# Shaping a minibinder against head completion nuclease

The target is head completion nuclease, or possibly one domain of it. Its binding site combines a helical face, a neighboring strand and nearby loops.

Target sequence: MGSYKQGTYIPKNPGKYIGKKLPYYRSAWEYKFMQTVDENMAVIEWASEPISIPYFNPVTNKQSLYVPDFLMVYVDSKGNKHTEIVEIKPRKETFLEHAKTKQDKYRLAMNAAKWQAAAKFCSARGIRFRVINEDHIYRNPK

The binder has 65 residues and meets this site with two helices and the loop between them.

Starting binder sequence: DEDSVTDEDADDTLQAPLEAQRRAQGDEDPGSPEGKAASARSDRLYRRLVRLYGILRRKAEREAQ

Folding the sequences together gives this model.
């Protein structure tokens, strides 16, 4: 998009939305993900900003809270239900080869802390944790 | 030997845990032996990163005294 939008996403299928607050998007990628899960018949439930996960931030030396972007429940082609916690992050913010500054690298380390805590949280609950990027959102929506 | 750890050393060790986290998020069932092994490796590499950032922070605090 030529400019970022922020706003409330109004579900076309409100019965699938299980979040406590209406979903709020802060980027075009979040908006596209909301559209995708809202419109995809295999997705039976979804939420924006579903939970807070405590983590230790090694850069700041403090306990903090991580709120993942989304939760979704979907049924695969075999009829099995899956629950996933999803974080949307640009590809270049997930790979060291694109980190040019010390602040970029600190951001990666803080993300590693958040995502390690989320992975443990999800593993204990039978939930998959995924970080997805623009390739997952635009090229392979299914 | 902590005084020999640099910002570049922490940067160099950041690559491995990031790769391990991406692998642990792959298509493998997280409950399978392969998924559990990937998660364990990710945790070990991440803990090493936390230790190195702790070293750098303590070094910086001493040098600011």
């Amino acid at each position: 998009m030529g400019s970022y939008k922020q706003g409330t996403y109004i579900p076309k299928n409100p019965g699938k939305y299980i979040g406590k607050k209406l979903p709020y998007y802060r980027s075009a990628w979040e908006y596209k993900f909301m559209q995708t899960v809202d419109e995809n018949m295999a997705v039976i439930e979804w939420a924006s900003e579903p939970i807070s996960i405590p983590y230790f931030n090694p850069v700041t030396n403090k306990q903090s809270l991580y709120v993942p972007d989304f939760l979704m429940v979907y049924v695969d082609s075999k009829g099995n239900k899956h629950t996933e916690i999803v974080e949307i992050k640009p590809r270049k913010e997930t790979f060291l080869e694109h980190a040019k500054t010390k602040q970029d690298k600190y951001r990666l380390a803080m993300n590693a802390a958040k995502w390690q805590a989320a992975a443990k949280f999800c593993s204990a609950r039978g939930i998959r944790f995924r970080v997805i990027n623009e390739d997952h959102i635009y090229r392979n929506p299914k | 030997d902590e005084d020999s750890v640099t910002d570049e050393d922490a940067d160099d060790t950041l690559q491995a845990p990031l790769e391990a986290q991406r692998r642990a998020q792959g298509d493998e069932d997280p409950g399978s032996p392969e998924g559990k092994a990937a998660s364990a490796r990710s945790d070990r590499l991440y803990r090493r990163l936390v230790r190195l950032y702790g070293i750098l922070r303590r070094k910086a605090e001493r040098e600011a005294q």

All structures here are modeled, and every verdict on binding is a prediction drawn from them, not a measurement. Each variant makes substitutions in the reference, the best binder so far, and is compared with it.

## The helical face and its borders

Q: What does S39->V do in the binder's second helix?

A: It is predicted to improve binding greatly. Serine only grazes target Q116, whereas valine lies against target A119, K120 and S123 and hydrogen bonds to Q116 through its backbone. Its branched, nonpolar side chain probably covers this patch better than a small hydroxyl can. Binder P30 also gains contact with target G126, I127 and R128. V39 enters the reference.

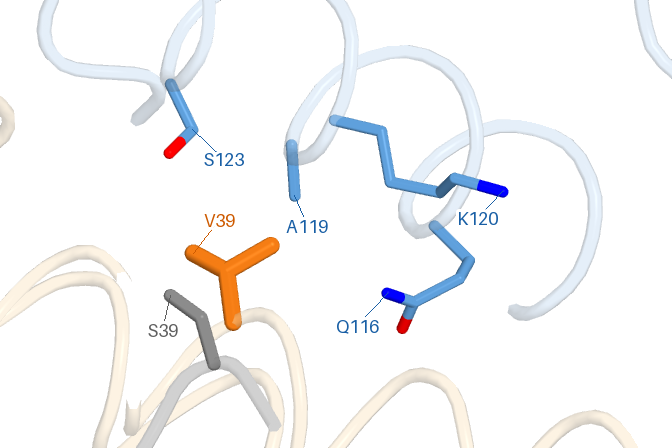
S39->V beside target Q116, A119, K120 and S123, with the old side chain gray, the new one orange and target residues blue. The close-ups each come from a single predicted structure, whose polar contacts are dashed; the description keeps to bonds found in a majority of the models.

Q: How do V39->L and Y46->L, both in the second helix, fare?

A: The variant is predicted to bind worse, so the reference stands. Binder L39 keeps target A119 and K120 but loses S123, while L46 touches target A112, A113 and Q116 as tyrosine does. The backbones of binder D27 and E28 lose their hydrogen bonds to target R128. The new shapes may seat the binder differently, though neither substitution can be blamed alone.

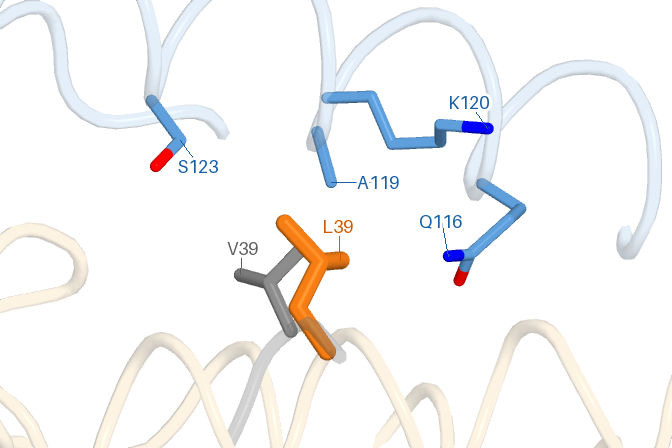
V39->L with target Q116, A119, K120 and S123.

Q: What about Q15->R in the first helix with S42->V in the second?

A: This pair comes out ahead in the prediction. Arginine keeps the contact with target L96 and adds a salt bridge to target E97. Valine trades serine's hydrogen bond to target Q116 for close contact with the same residue. Binder L18 and Q21 also reach target W115 and F129, respectively. Either charge pairing or added nonpolar surface could be responsible, and both substitutions are carried forward.

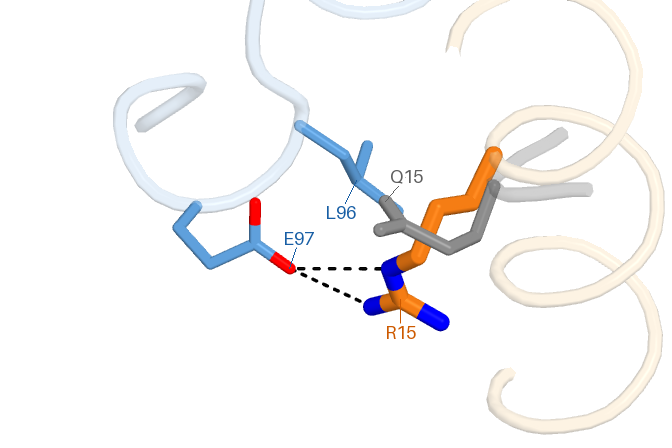
Q15->R near target L96 and E97.

Q: What follows from P30->D in the loop and Y46->R in the second helix?

A: The variant is far less likely to bind, by the model, and is set aside. It has no reliable placement, so its contacts cannot be read. In the reference, P30 rests on target G126, I127 and R128, while Y46 covers target A112, A113 and Q116 and hydrogen bonds to the backbone of target F56. Burying a charge at either spot could be costly.

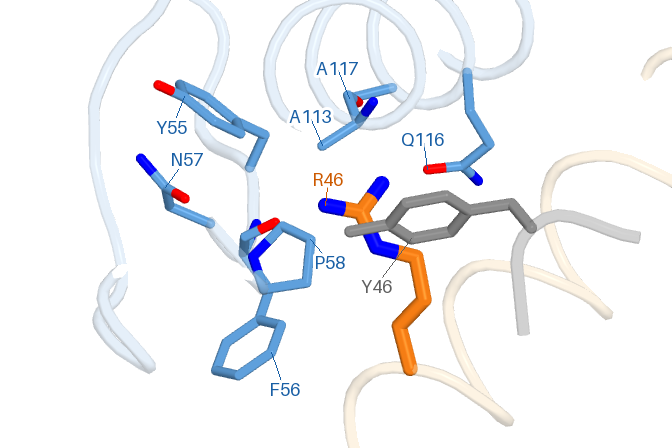
Y46->R, overlaid on the reference pose, with target Y55, F56, N57, P58, A113, Q116 and A117.

Q: And if Y46->R comes with R57->F, farther along the second helix?

A: This is predicted to impair binding severely, and the reference stays. Again no dependable arrangement emerges. Phenylalanine cannot make binder R57's side-chain hydrogen bond to target N61, but suspicion falls mainly on the shared Y46->R. The target alanines beneath that position offer nothing to balance a charge, although the substitution is never tested alone.

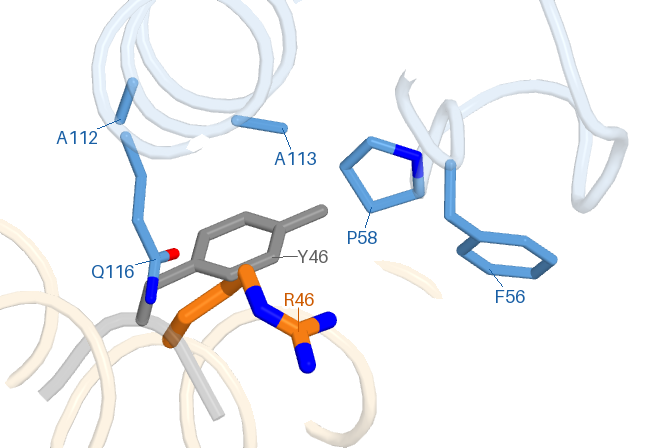
Y46->R among target F56, P58, A112, A113 and Q116.

## The strand and the adjoining helix

Q: What is the effect of P17->L in the first helix plus D27->A in the loop?

A: Together they are predicted to be helpful, and both join the reference. Leucine settles against target A112, which proline hardly reaches, and removing proline may steady the helix. Binder Q21 also regains a hydrogen bond to that alanine's backbone. Binder position 27 bonds to target R128 through its main chain, so alanine preserves the link. How the two share the credit is unknown.

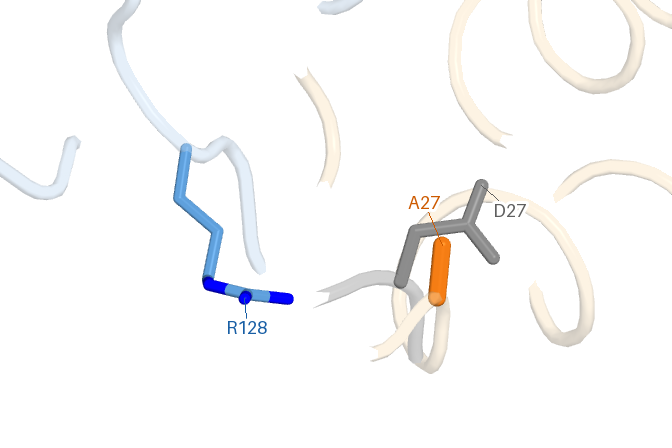
D27->A next to target R128.

Q: How does the second helix respond to D43->L and V50->S?

A: Predicted binding is about the same, so neither is kept. Leucine gives up aspartate's hydrogen bond to target Q116 and salt bridge to target K120, yet touches both. Serine only skims target F56, where valine makes fuller contact. Nonpolar contact from binder L43 may offset these losses.

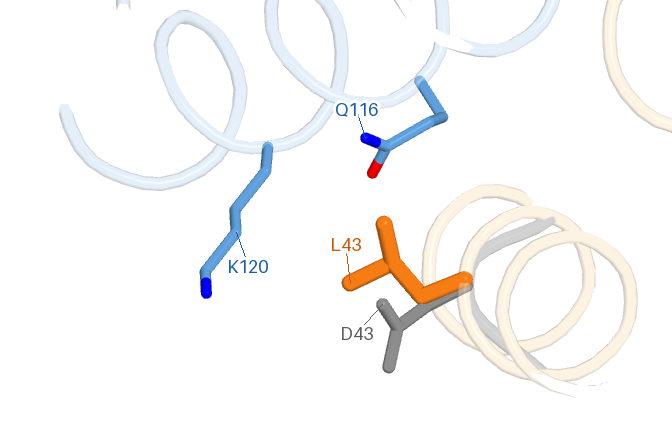
D43->L with target Q116 and K120.

Q: What happens with Q25->I, at the end of the first helix?

A: It comes out behind in the prediction and is dropped. Isoleucine still lies along target F129, R130 and V131, but it has no amide to hydrogen bond with the V131 backbone. The bond from this position's own backbone to target R128 disappears too. The strand appears to need a polar partner as well as cover.

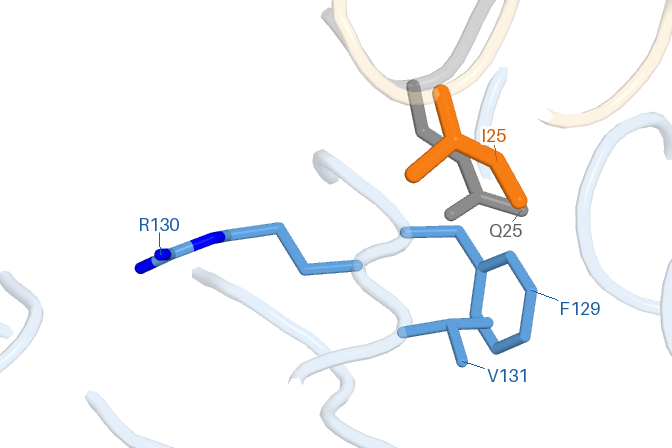
Q25->I alongside target F129, R130 and V131.

Q: Where does Y46->Q leave the design?

A: It is predicted to be harmless, with no gain, and the reference keeps tyrosine. Glutamine maintains contact with target A113 and Q116 without the hydrogen bond to target F56. Binder D43 also loses its salt bridge to target K120. Neither those bonds nor the aromatic ring seems essential, which fits the idea that arginine's charge or shape is the difficulty at binder position 46.

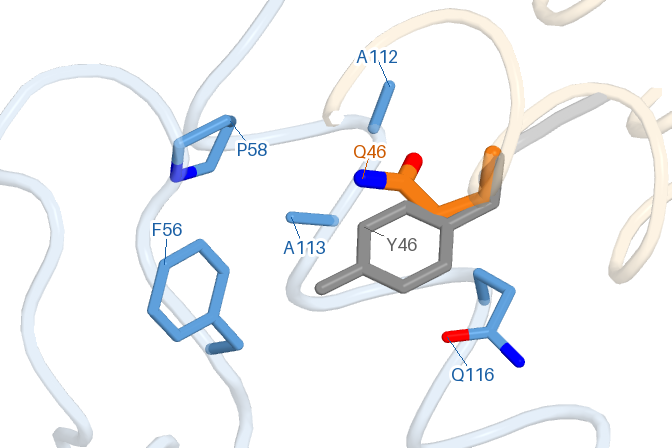
Y46->Q with target F56, P58, A112, A113 and Q116.

Q: What do D29->Y and P30->N do in the loop?

A: They are predicted to be harmful and are not adopted. Where aspartate only brushes target R128, tyrosine touches target H82, G126, I127 and R128 and hydrogen bonds to H82. Asparagine, however, loses proline's contact with target R128, and the backbones of binder Q25 and A27 lose their bonds to it. The loop's shape may matter more than the added surface.

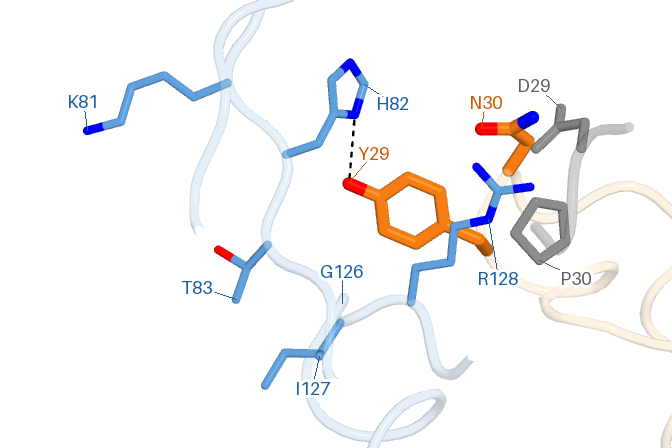
D29->Y and P30->N, with the old binder overlaid on the new pose, near target K81, H82, T83, G126, I127 and R128.

## The binder's first helix and loop

Q: How do D11->R and L18->I compare with the reference?

A: The model makes this variant less likely to bind, so it is left behind. Binder D11 forms a salt bridge with target K105, whereas arginine brings a like charge and scarcely touches it. Isoleucine retains the contact with target L108, but binder A27 and E28 lose their backbone bonds to target R128. Charge reversal is a plausible cause, although isoleucine's weaker preference for helices could contribute.

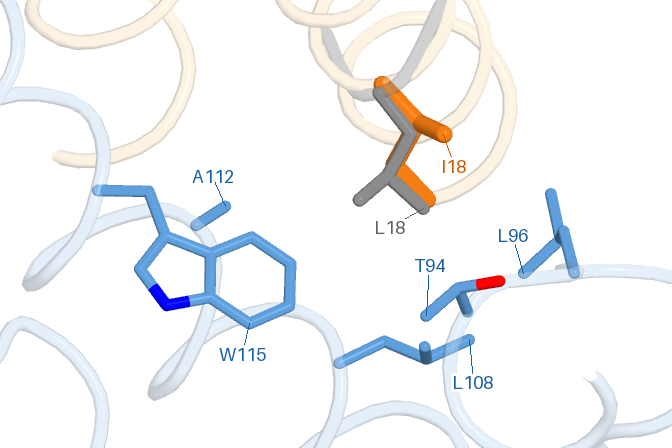
L18->I amid target T94, L96, L108, A112 and W115.

Q: What does L18->R do on its own?

A: It comes out level in the prediction, and leucine stays. Arginine keeps target L108, reaches target W115 and hydrogen bonds to the backbone of target T94. Its long stem can apparently stand in for leucine while its tip finds a polar partner. Losses elsewhere, at target F129 and K120, may cancel any benefit.

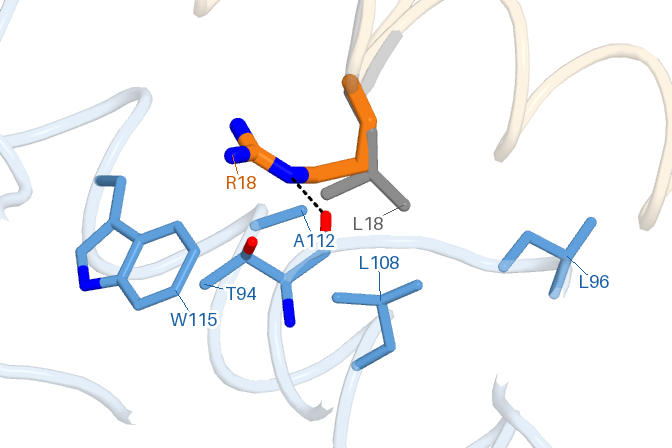
L18->R amid target T94, L96, L108, A112 and W115.

Q: What comes of pairing R15->K with P30->V?

A: Predicted binding hardly moves, and the reference is unchanged. Lysine largely gives up arginine's contact with target L96. Valine touches target G126, I127 and R128, where proline now meets only R128. The effects may be small or may cancel, but the loop does not seem to require proline strictly.

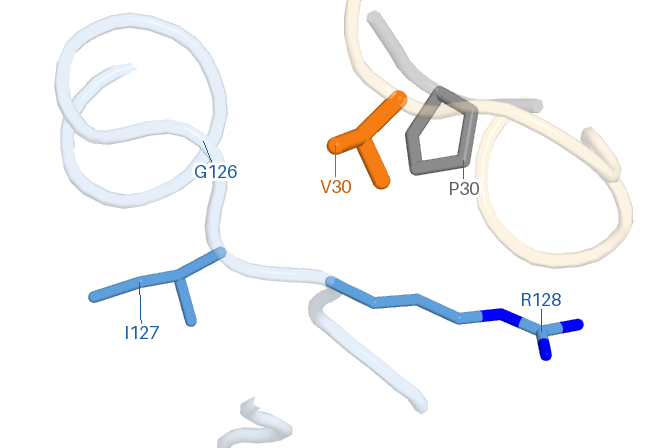
P30->V by target G126, I127 and R128.

Q: How does Q25->V turn out?

A: It is predicted to impair binding, so glutamine remains. Valine touches only target F129, giving up R130, V131 and the hydrogen bonds to the strand. Since isoleucine keeps more of that surface and also falls behind, lost hydrogen bonding is the likelier common cause.

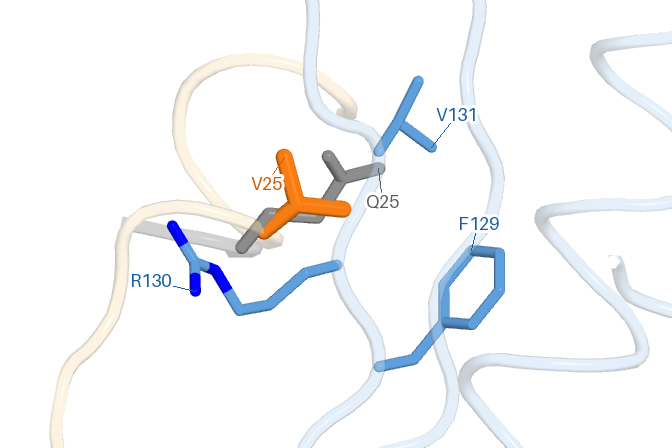
Q25->V alongside target F129, R130 and V131.

## The target's loops and their surroundings

Q: What results from Y53->L and R57->N, late in the second helix?

A: The pair is predicted to be harmless but is not retained. Leucine keeps target P58 while losing tyrosine's reach to target V59 and A109. The shorter asparagine loses arginine's contact with target N61 and its hydrogen bond to the P58 backbone. This end of the interface seems to contribute little.

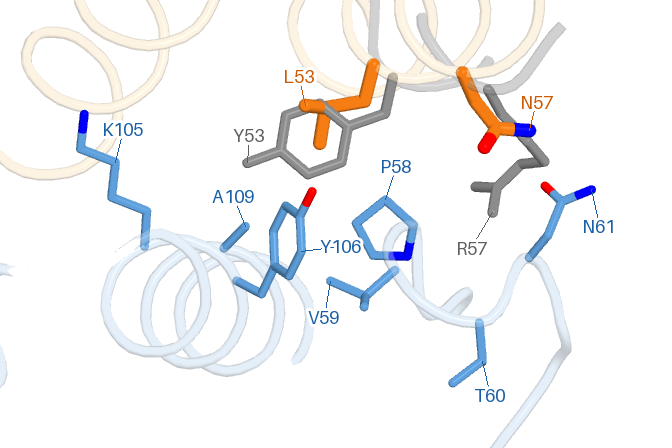
Y53->L and R57->N with target P58, V59, T60, N61, K105, Y106 and A109.

Q: What about Q21->L and R22->A in the first helix?

A: The variant is about as likely to bind, by the model, and the reference holds. Leucine exchanges a hydrogen bond to the backbone of target A112 for contact with target W115, while still touching A112. Alanine loses arginine's contact with target F95 and its bond to the backbone of target T94. Nonpolar contact with the tryptophan might compensate.

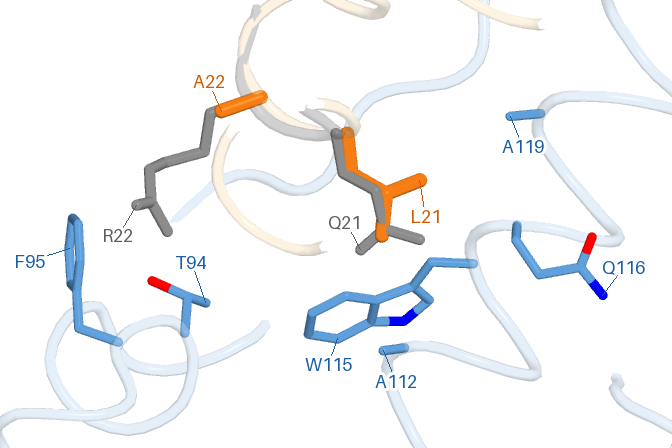
Q21->L and R22->A with target T94, F95, A112, W115, Q116 and A119.

Q: How does R57->L fare alone?

A: It is predicted to bind about equally well, and arginine stays. Leucine makes no lasting contact, giving up target N61 and the hydrogen bond to the backbone of target P58. With no other substitution to mask the effect, those interactions look dispensable.

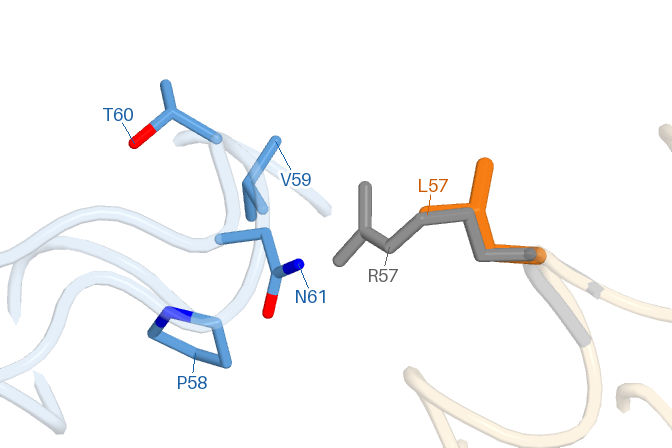
R57->L near target P58, V59, T60 and N61.

## The whole interface

The best design carries Q15->R, P17->L, D27->A, S39->V and S42->V, and is predicted to bind far better than the start.

Final binder sequence: DEDSVTDEDADDTLRALLEAQRRAQGAEDPGSPEGKAAVARVDRLYRRLVRLYGILRRKAEREAQ

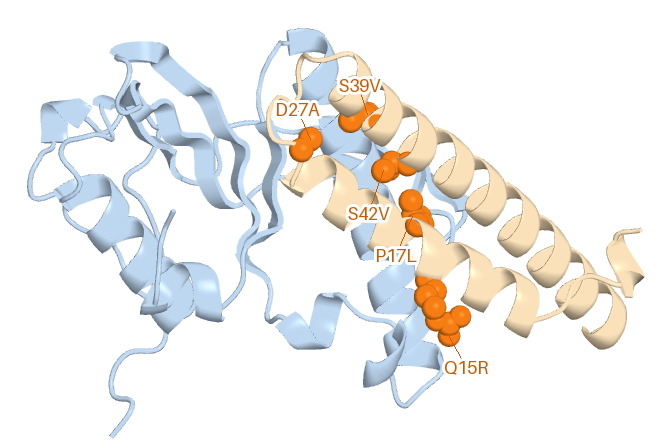
The final complex, with the target pale blue, the binder pale orange and side chains that differ from the start as orange spheres.

The predictions favor nonpolar cover of the target's helical face. The clearest case is a compact valine at binder position 39, against target A119, K120 and S123. Binder L17 and V42 fit the pattern, though each arrives with a second substitution. Along the target strand, the predictions favor hydrogen bonds: glutamine at binder position 25 for the backbone of target V131, and a loop whose main chain meets target R128. An acidic residue at binder position 11, facing target K105, also looks worth keeping, as does an uncharged tyrosine or glutamine at 46.

The model disfavors branched nonpolar residues at binder position 25. On the evidence of paired substitutions, it also argues against arginine at 46 or 11, aspartate or asparagine at 30, and leucines at 39 and 46 together. Binder positions 21, 22, 43, 50, 53 and 57 appear more forgiving, accepting the substitutions tried with little change in predicted binding.